# Side-chain swaps in a nanobody against a DUF4258 protein

The target was the DUF4258 domain-containing protein from the Parcubacteria group.

Target sequence: MTIVFTKHARAKFAVLRRHGIRVTEEMVIRAVERPEAVDHARAPLRIAQTTLDAAHVLRVIYRTAGRRRIIITFYPGRITQYGNRTTA

Starting nanobody, numbered sequentially along its chain: DVQLVESGGGLVQPGGSLRLSCAASESTFSEYLYAWYRQGPGEQRELVAVIDPFGDTNYADSVKGRFTISRDNAKNMVYLLMSNLRPEDTAVYYCNRDSGGPWGQGTQVTVSS

The two are predicted to dock like this:
């Protein structure tokens, strides 16, 4: 499976940085490849989740196209909102 | 459980416009990603447009340049403005947030040729 960032998705790193939120490409790739949770209930959207810090998870929104996982967007979510989900 | 209610569908001629609305009954609306989906008869549900908590949007290639997703966090509303509609846009349209809650009934859009 190949992870692909669209032009819009790549621009998201700078958007988050302007809000004081540092998310790296490695963090996004790791979240998709080794998620703590994956939500499939919104197919065809896929939502991978991994811990960012004591209060936040990183949520990565993607879709699949053949052998590709196409990153749509990503953002931090509060654990109080999204929780720590069990296995995907 | 959160409930999402879609509205604004109808019968429209090719080239016409419609605005779909999605009403959410929740106080944490601004913290969620919302998406519009559509499903034609005998087809799988497909993604149409996405808007995340930061206001960033993404569209299916088939609707780029014709559809606009937006949100009003003060009113807990998500919108899909559809322009230059085509017969292939005929479907039931669904709105949902990125997690939790069931799918709604959707709103039918019919573009008659």

All structures and effects on binding were computed, not measured, with each outcome reflecting how a structure prediction model judged the interface.

## Across the three CDR loops

Trial 1 made the swap F54K in CDR2, and predicted affinity fell sharply. The binder's Phe54 had rested against the target's Lys12, Leu16, His19, Ile21, Tyr75 and Pro76, whereas the lysine variant could not be placed reliably. A positive charge probably suited this largely nonpolar patch poorly, especially beside another lysine.

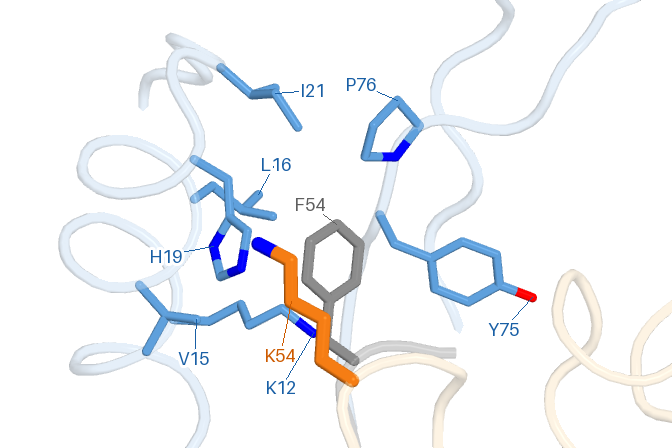
F54K laid onto the earlier design's pose, with the old side chain gray, the new one orange, and target residues including Lys12, Leu16, His19 and Tyr75 blue. Each close-up shows one of several predicted models, with close polar atoms joined by dashes; the text follows the consensus of the predictions, so the two can differ.

With R97Q in CDR3, trial 2 decreased predicted affinity. Both arginine and glutamine made a backbone hydrogen bond to the target's Arg42, so the local contacts did not explain the loss. Elsewhere, the binder's Tyr32 stopped packing against target Gln81. The starting design remained the incumbent, the best so far and the basis for the next trial.

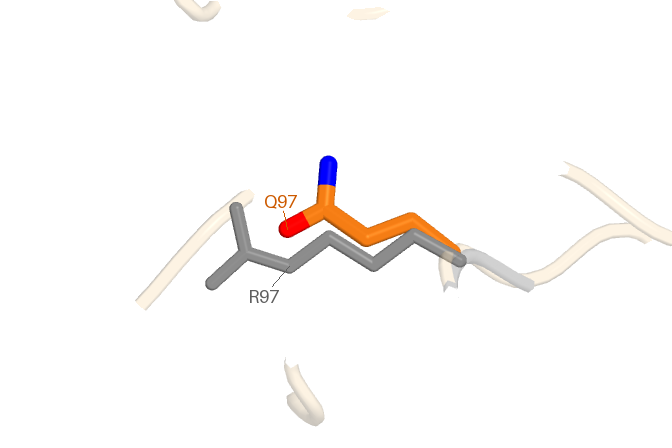
The R97Q swap, with no target residue near enough to be drawn.

Trial 3 introduced E31R in CDR1, and predicted affinity rose. Glu31 had formed a salt bridge with the target's Arg78 and a backbone hydrogen bond to its Tyr82. Arg31 instead lay against Arg78 and Gln81, bringing like charges together. Arginines can stack through their flat guanidinium groups, which may have helped, but charge alone would have suggested the opposite result. E31R was carried forward.

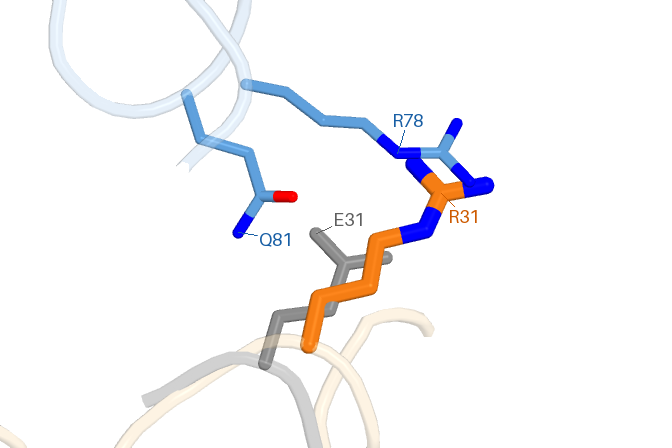
E31R beside target residues Arg78 and Gln81.

The CDR3 swap D98E, in trial 4, had a strongly negative predicted effect. Like Asp98, the glutamate formed a salt bridge with the target's Arg59 and hydrogen bonds to its Tyr75 and Tyr82, and it also reached target Ile47. No broken bond at this position accounted for the drop; perhaps the extra methylene fitted the network only with strain.

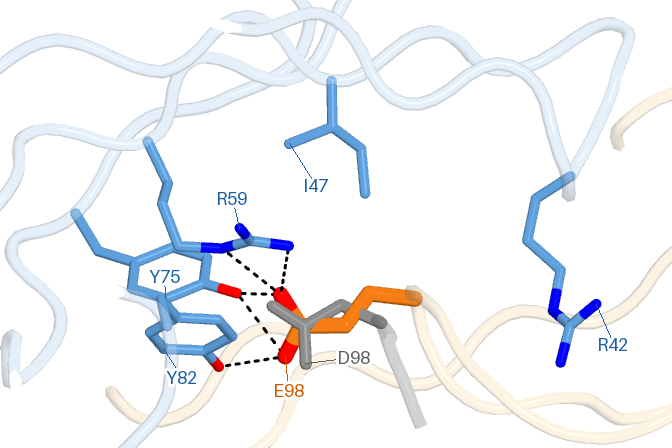
D98E among the target's Arg42, Ile47, Arg59, Tyr75 and Tyr82.

Trial 5 combined T28N in CDR1 with N58F in CDR2, and predicted affinity increased. Position 28 had no lasting contact with the target before or after. Asn58 had touched target Ile72 and hydrogen-bonded to its backbone, while Phe58 gave up that bond and packed against both Ile72 and His8. The broader nonpolar surface was a plausible benefit, but neither swap was tested alone. Both joined the incumbent.

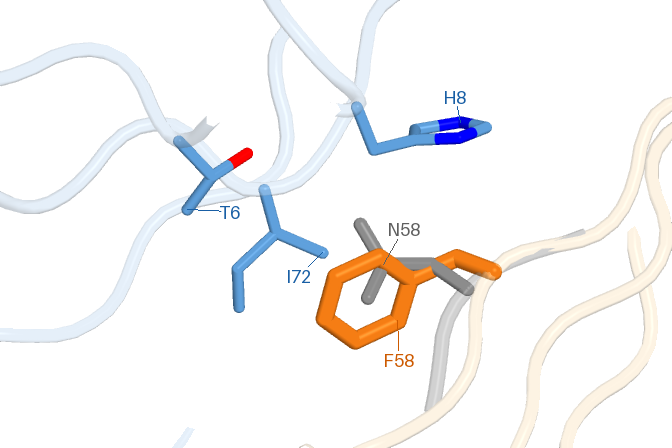
N58F near target residues Thr6, His8 and Ile72.

## The target's Arg42 loop and nonpolar surfaces

In trial 6, G100Q in CDR3 lowered predicted affinity steeply. Gly100 had made a backbone hydrogen bond to the target's Arg42, but Gln100 only grazed Asp39, Ala41 and Arg42. The binder's neighbouring Ser99 picked up a backbone bond to Arg42, suggesting a rearranged loop. Glycine can adopt backbone angles that other residues resist, and this loop may have depended on that freedom.

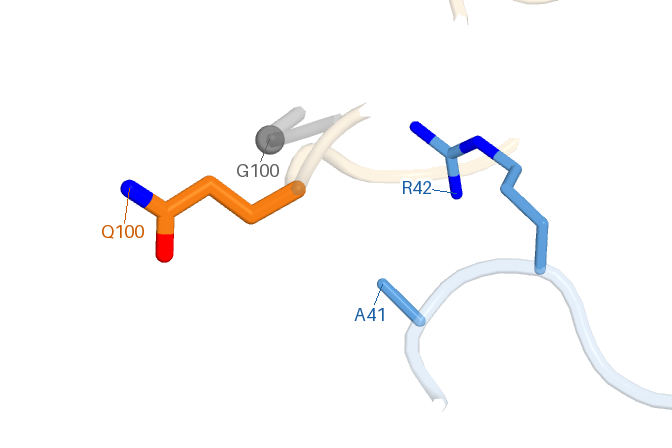
G100Q next to the target's Ala41 and Arg42.

Trial 7 tested F54H, and the predicted effect was strongly negative. In the incumbent, Phe54 lay against the target's Leu16, His19, Ile21 and Pro76, of which histidine retained only His19. Although still aromatic, the smaller, more polar ring seemed a poor partner for these aliphatic side chains.

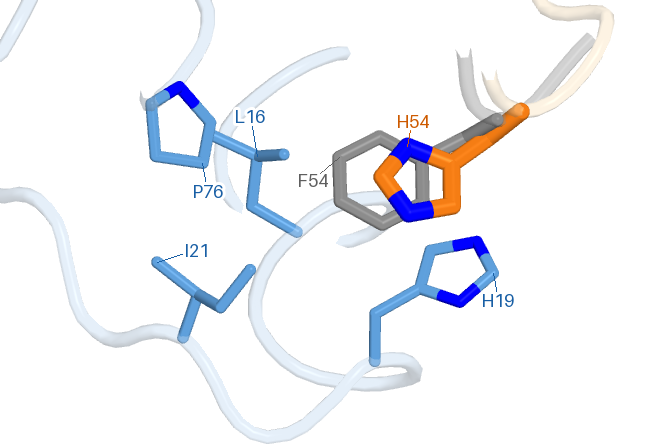
F54H with target residues Leu16, His19, Ile21 and Pro76.

After the CDR1 swap L33R in trial 8, predicted affinity fell a long way. Leu33 had nestled against the target's Ile61 and Tyr75, and the arginine variant yielded no trustworthy binding pose. A long, charged side chain was probably hard to accommodate on this hydrophobic spot, close to target Lys12.

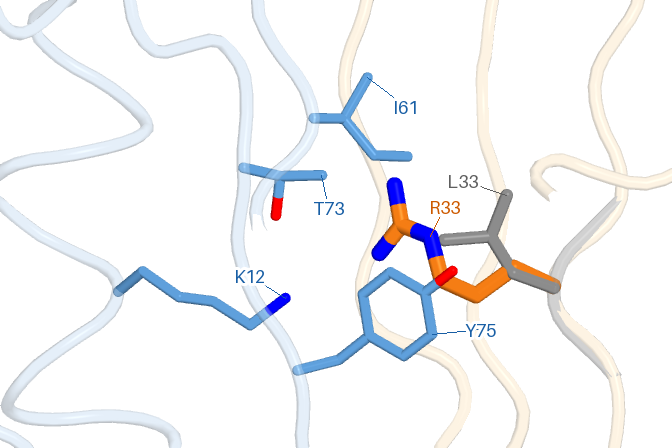
L33R overlaid on the earlier design's pose, with target Lys12, Ile61, Thr73 and Tyr75.

## CDR2 and the target helix around Lys12

Trial 9 made the swap D56F, and the predicted effect was positive. Asp56 had hydrogen-bonded to the target's His8, formed a salt bridge with Lys12 and touched Val15. Phe56 surrendered the polar bonds but spread across His8, Ala11, Lys12, Val15 and Thr73, while the binder's Asp52 regained a hydrogen bond to Thr73. Covering this helix face, including the hydrocarbon stem of Lys12, was apparently worth more than the charge pair. The incumbent now carried T28N, E31R, D56F and N58F.

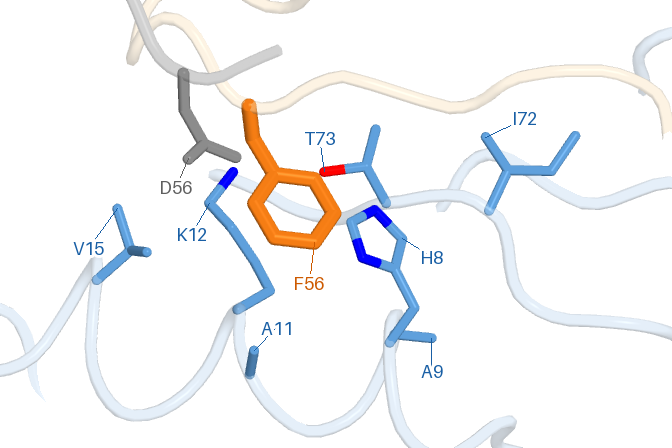
D56F facing target residues including His8, Ala11, Lys12, Val15 and Thr73.

Pairing F56L with the CDR3 swap N96Y in trial 10 brought a large decrease in predicted affinity. Leu56 kept the target's His8 and Lys12 but no longer reached Ala11, Val15 or Thr73. Tyr96 touched target Arg42 and Leu45 without Asn96's hydrogen bond to Arg42, and the backbone bonds from the binder's Arg97 and Gly100 to that arginine also disappeared. Either swap could have been responsible.

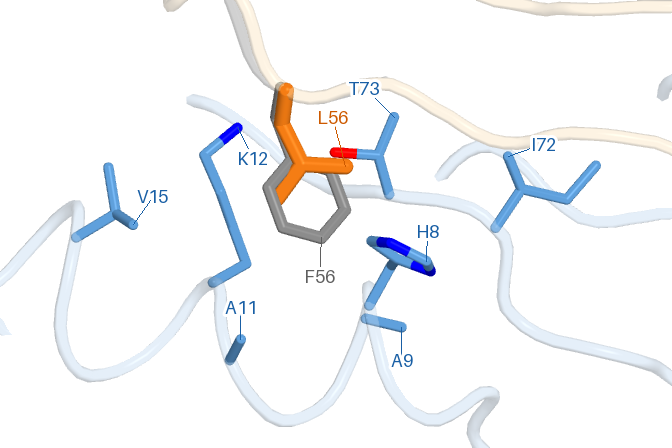
F56L near the target's His8, Ala11, Lys12, Val15 and Thr73.

Trial 11 placed P53D in CDR2, and predicted affinity dropped sharply. Pro53 had leaned on the target's Tyr75, whereas Asp53 formed a salt bridge with its Lys12. The binder's Leu33 also lost touch with Tyr75. The new charge pair seemingly could not make up for the lost packing, or perhaps for the rigidity that proline lends a loop.

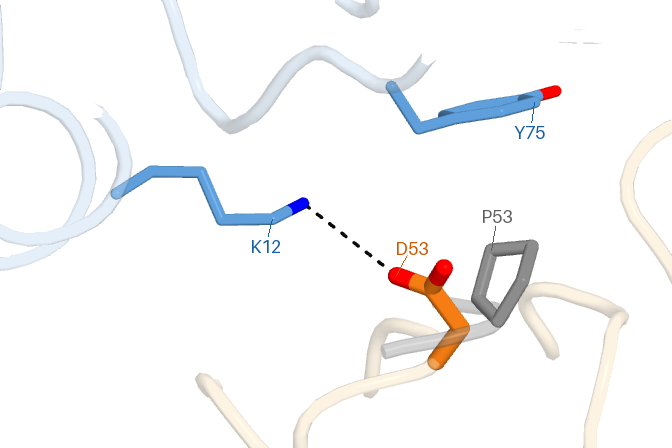
P53D with target residues Lys12 and Tyr75.

## CDR1, CDR3 and their partners Tyr82 and Arg42

Y32L in CDR1 and D98E came together in trial 12, with a strongly negative predicted effect. Tyr32 had packed against the target's Gln81 and Tyr82, which leucine only brushed. Glu98 again preserved the aspartate's bonds to target Arg59, Tyr75 and Tyr82. Because D98E alone had already been very costly in an earlier design, the share due to Y32L remained unknown.

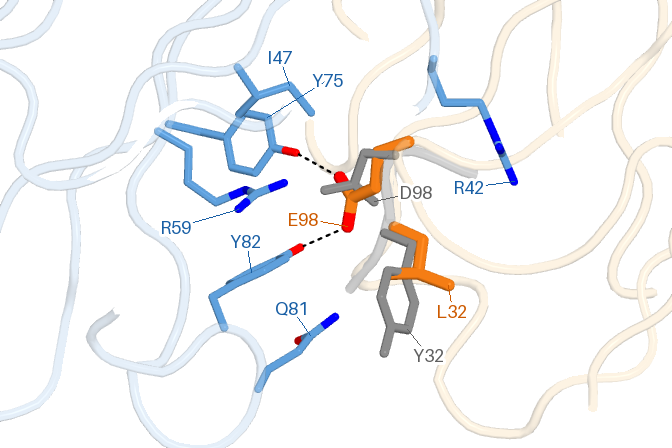
D98E and Y32L amid target residues including Arg59, Tyr75, Gln81 and Tyr82.

Trial 13 tried N96W, and predicted affinity decreased. Like tyrosine before it, tryptophan lay against the target's Arg42 and Leu45 but lacked Asn96's hydrogen bond to Arg42. The backbone bond from the binder's Arg97 to Arg42 was lost again too. Both results were consistent with a bulky ring disturbing the polar network around that target arginine.

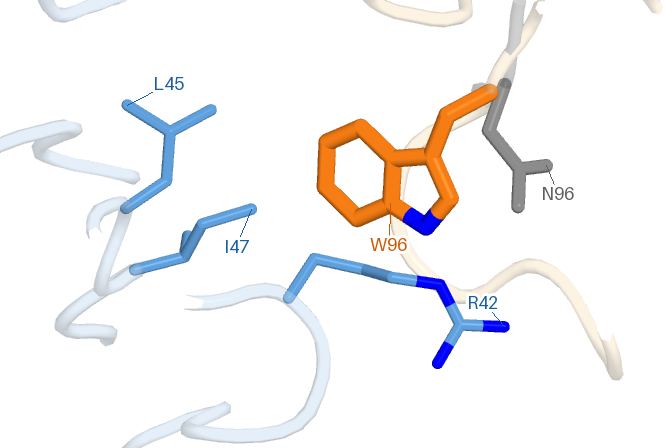
N96W beside the target's Arg42, Leu45 and Ile47.

When trial 14 combined R31D with F56W, predicted affinity fell steeply. Arg31 had rested on the target's Arg78 and made a backbone hydrogen bond to Gln81, while the shorter Asp31 scarcely reached Gln81 and Tyr82. Trp56 covered the same helix residues as phenylalanine and added a hydrogen bond to target His8, but lost Thr73. The contacts changed more at position 31, though the two effects could not be separated.

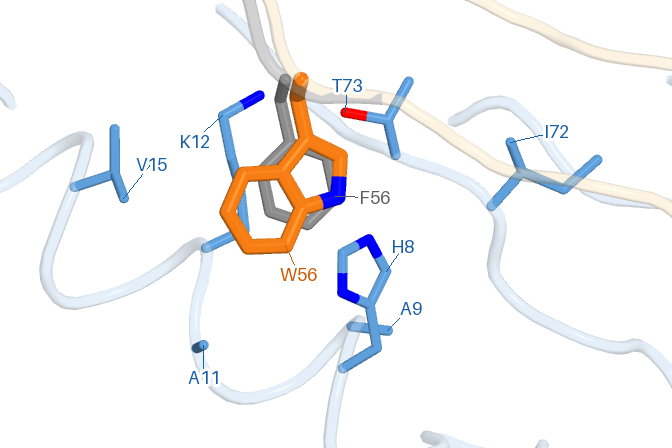
F56W alongside target residues including His8, Ala11, Lys12 and Val15.

G100L, in trial 15, caused a large fall in predicted affinity. Leucine lost glycine's backbone hydrogen bond to the target's Arg42 and made only glancing contact with Ala41 and Arg42. A polar and a nonpolar replacement had now fared alike, suggesting that the difficulty lay in having a side chain here at all.

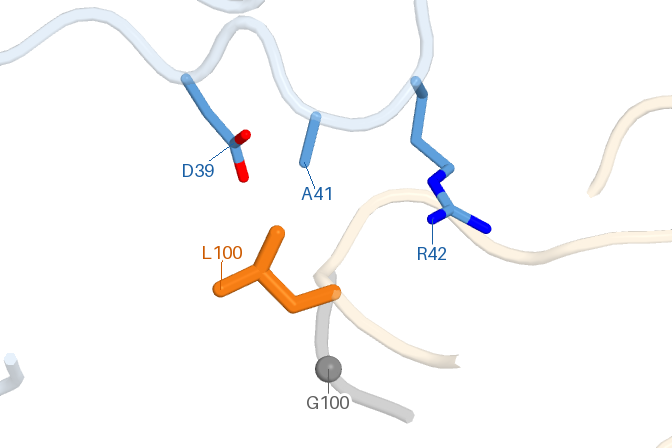
G100L near the target's Asp39, Ala41 and Arg42.

## CDR2 and CDR3 around the target's Tyr75

In trial 16 the swap was F54S, and the predicted effect was negative. Serine exchanged the ring's broad packing for a hydrogen bond to the target's Lys12, and the binder's Phe56 lost contact with target Val15. The penalty was milder than with lysine or histidine, possibly because a small hydroxyl was easier to accommodate, although those swaps had been made in different incumbents.

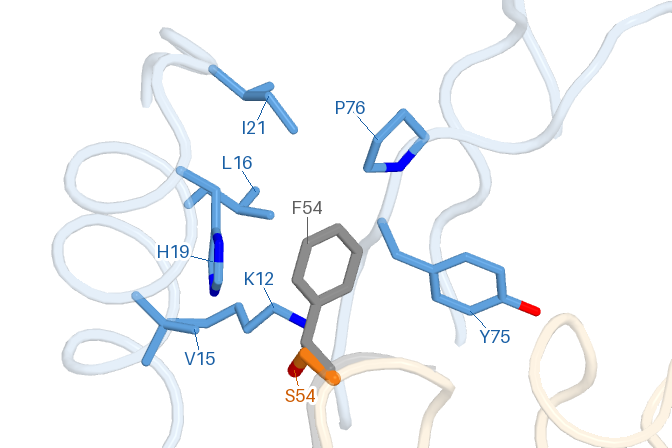
F54S among target residues including Lys12, Leu16, His19, Ile21 and Tyr75.

Trial 17 introduced D98W, and predicted affinity decreased greatly. Asp98 had bonded to the target's Arg59, Tyr75 and Tyr82, but with tryptophan no dependable complex emerged. An indole cannot supply the salt bridge and needs far more room. Together with the glutamate result, this pointed to a site selective for size and probably for charge.

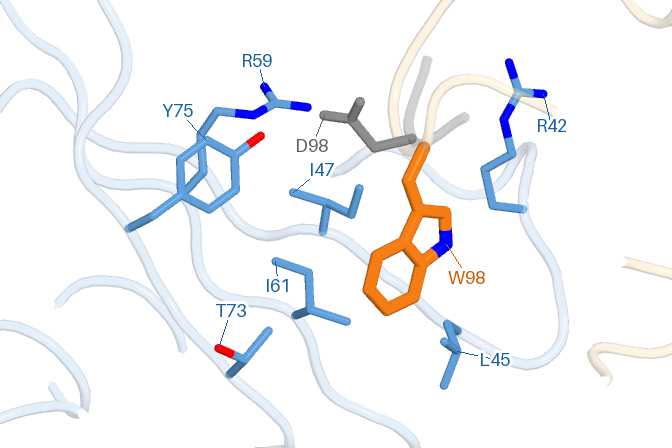
D98W with surrounding target residues, including Arg42, Ile47, Arg59 and Tyr75.

For D52E with F56L, both in CDR2, trial 18 gave a strongly negative predicted effect. Glu52 kept Asp52's salt bridge to the target's Lys12 and hydrogen bond to Thr73, but no longer packed against Thr73 and Tyr75. Of phenylalanine's target partners, Leu56 held only Val15. Packing thinned at both positions, so neither swap could be singled out.

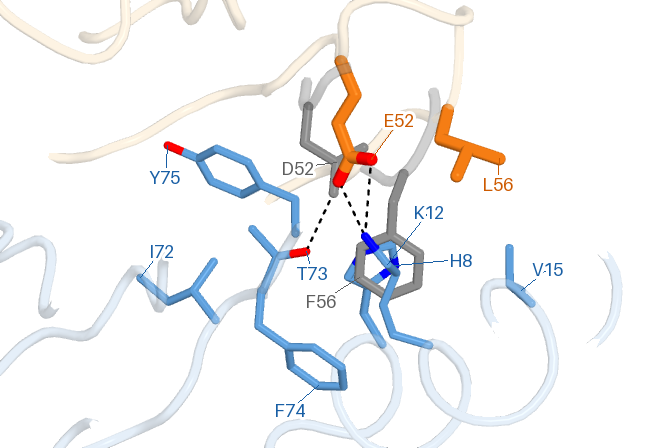
F56L and D52E near the target's His8, Lys12, Val15, Thr73 and Tyr75.

Trial 19 paired F56E with G100S, and predicted affinity fell sharply. Glu56 touched the target's Lys12 and Val15 without forming a salt bridge, and gave up His8, Ala11 and Thr73. Ser100 lost the backbone bond to target Arg42, which shifted to the binder's Ser99 as it had with G100Q. Both changes echoed earlier trials, and either or both may have mattered.

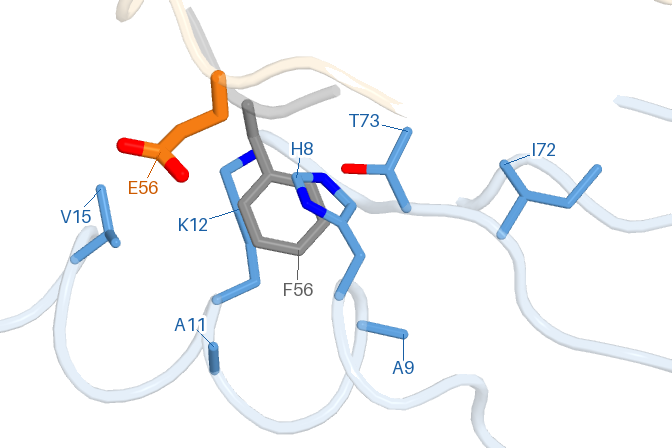
F56E facing target residues including His8, Ala11, Lys12 and Val15.

## The interface as a whole

The best design was the incumbent from trial 9, with T28N, E31R, D56F and N58F. Its predicted affinity was far above that of the starting nanobody, and its interface was modelled with confidence.

Final sequence: DVQLVESGGGLVQPGGSLRLSCAASESNFSRYLYAWYRQGPGEQRELVAVIDPFGFTFYADSVKGRFTISRDNAKNMVYLLMSNLRPEDTAVYYCNRDSGGPWGQGTQVTVSS

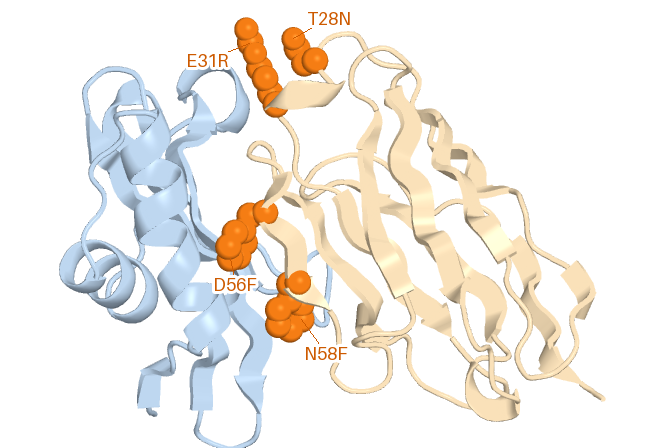
The whole final complex, with the target pale blue, the binder pale orange and the side chains that differ from the start as orange spheres.

The predictions favored a binder with phenylalanine at position 54, on the target's patch around Leu16 and Ile21, and at position 56, along the helix from His8 to Val15. They also favored the binder's nonpolar Leu33 and Pro53 against target Tyr75. Arginine was preferred to glutamate at binder position 31, despite the nearby target Arg78. Support for the binder's Phe58, Tyr32 and Asp52 was less direct, because they were changed only in pairs.

In CDR3, the predictions favored small residues: Asp98 for the target's Arg59, Tyr75 and Tyr82, and Asn96 and Gly100 for its Arg42. They argued against enlarging any of these, against charge at binder positions 33 and 53, and against polar residues at 54. A salt bridge alone was a poor guide, since the swaps that traded one for packing at positions 31 and 56 raised predicted affinity, while the reverse trade at 53 sharply lowered it.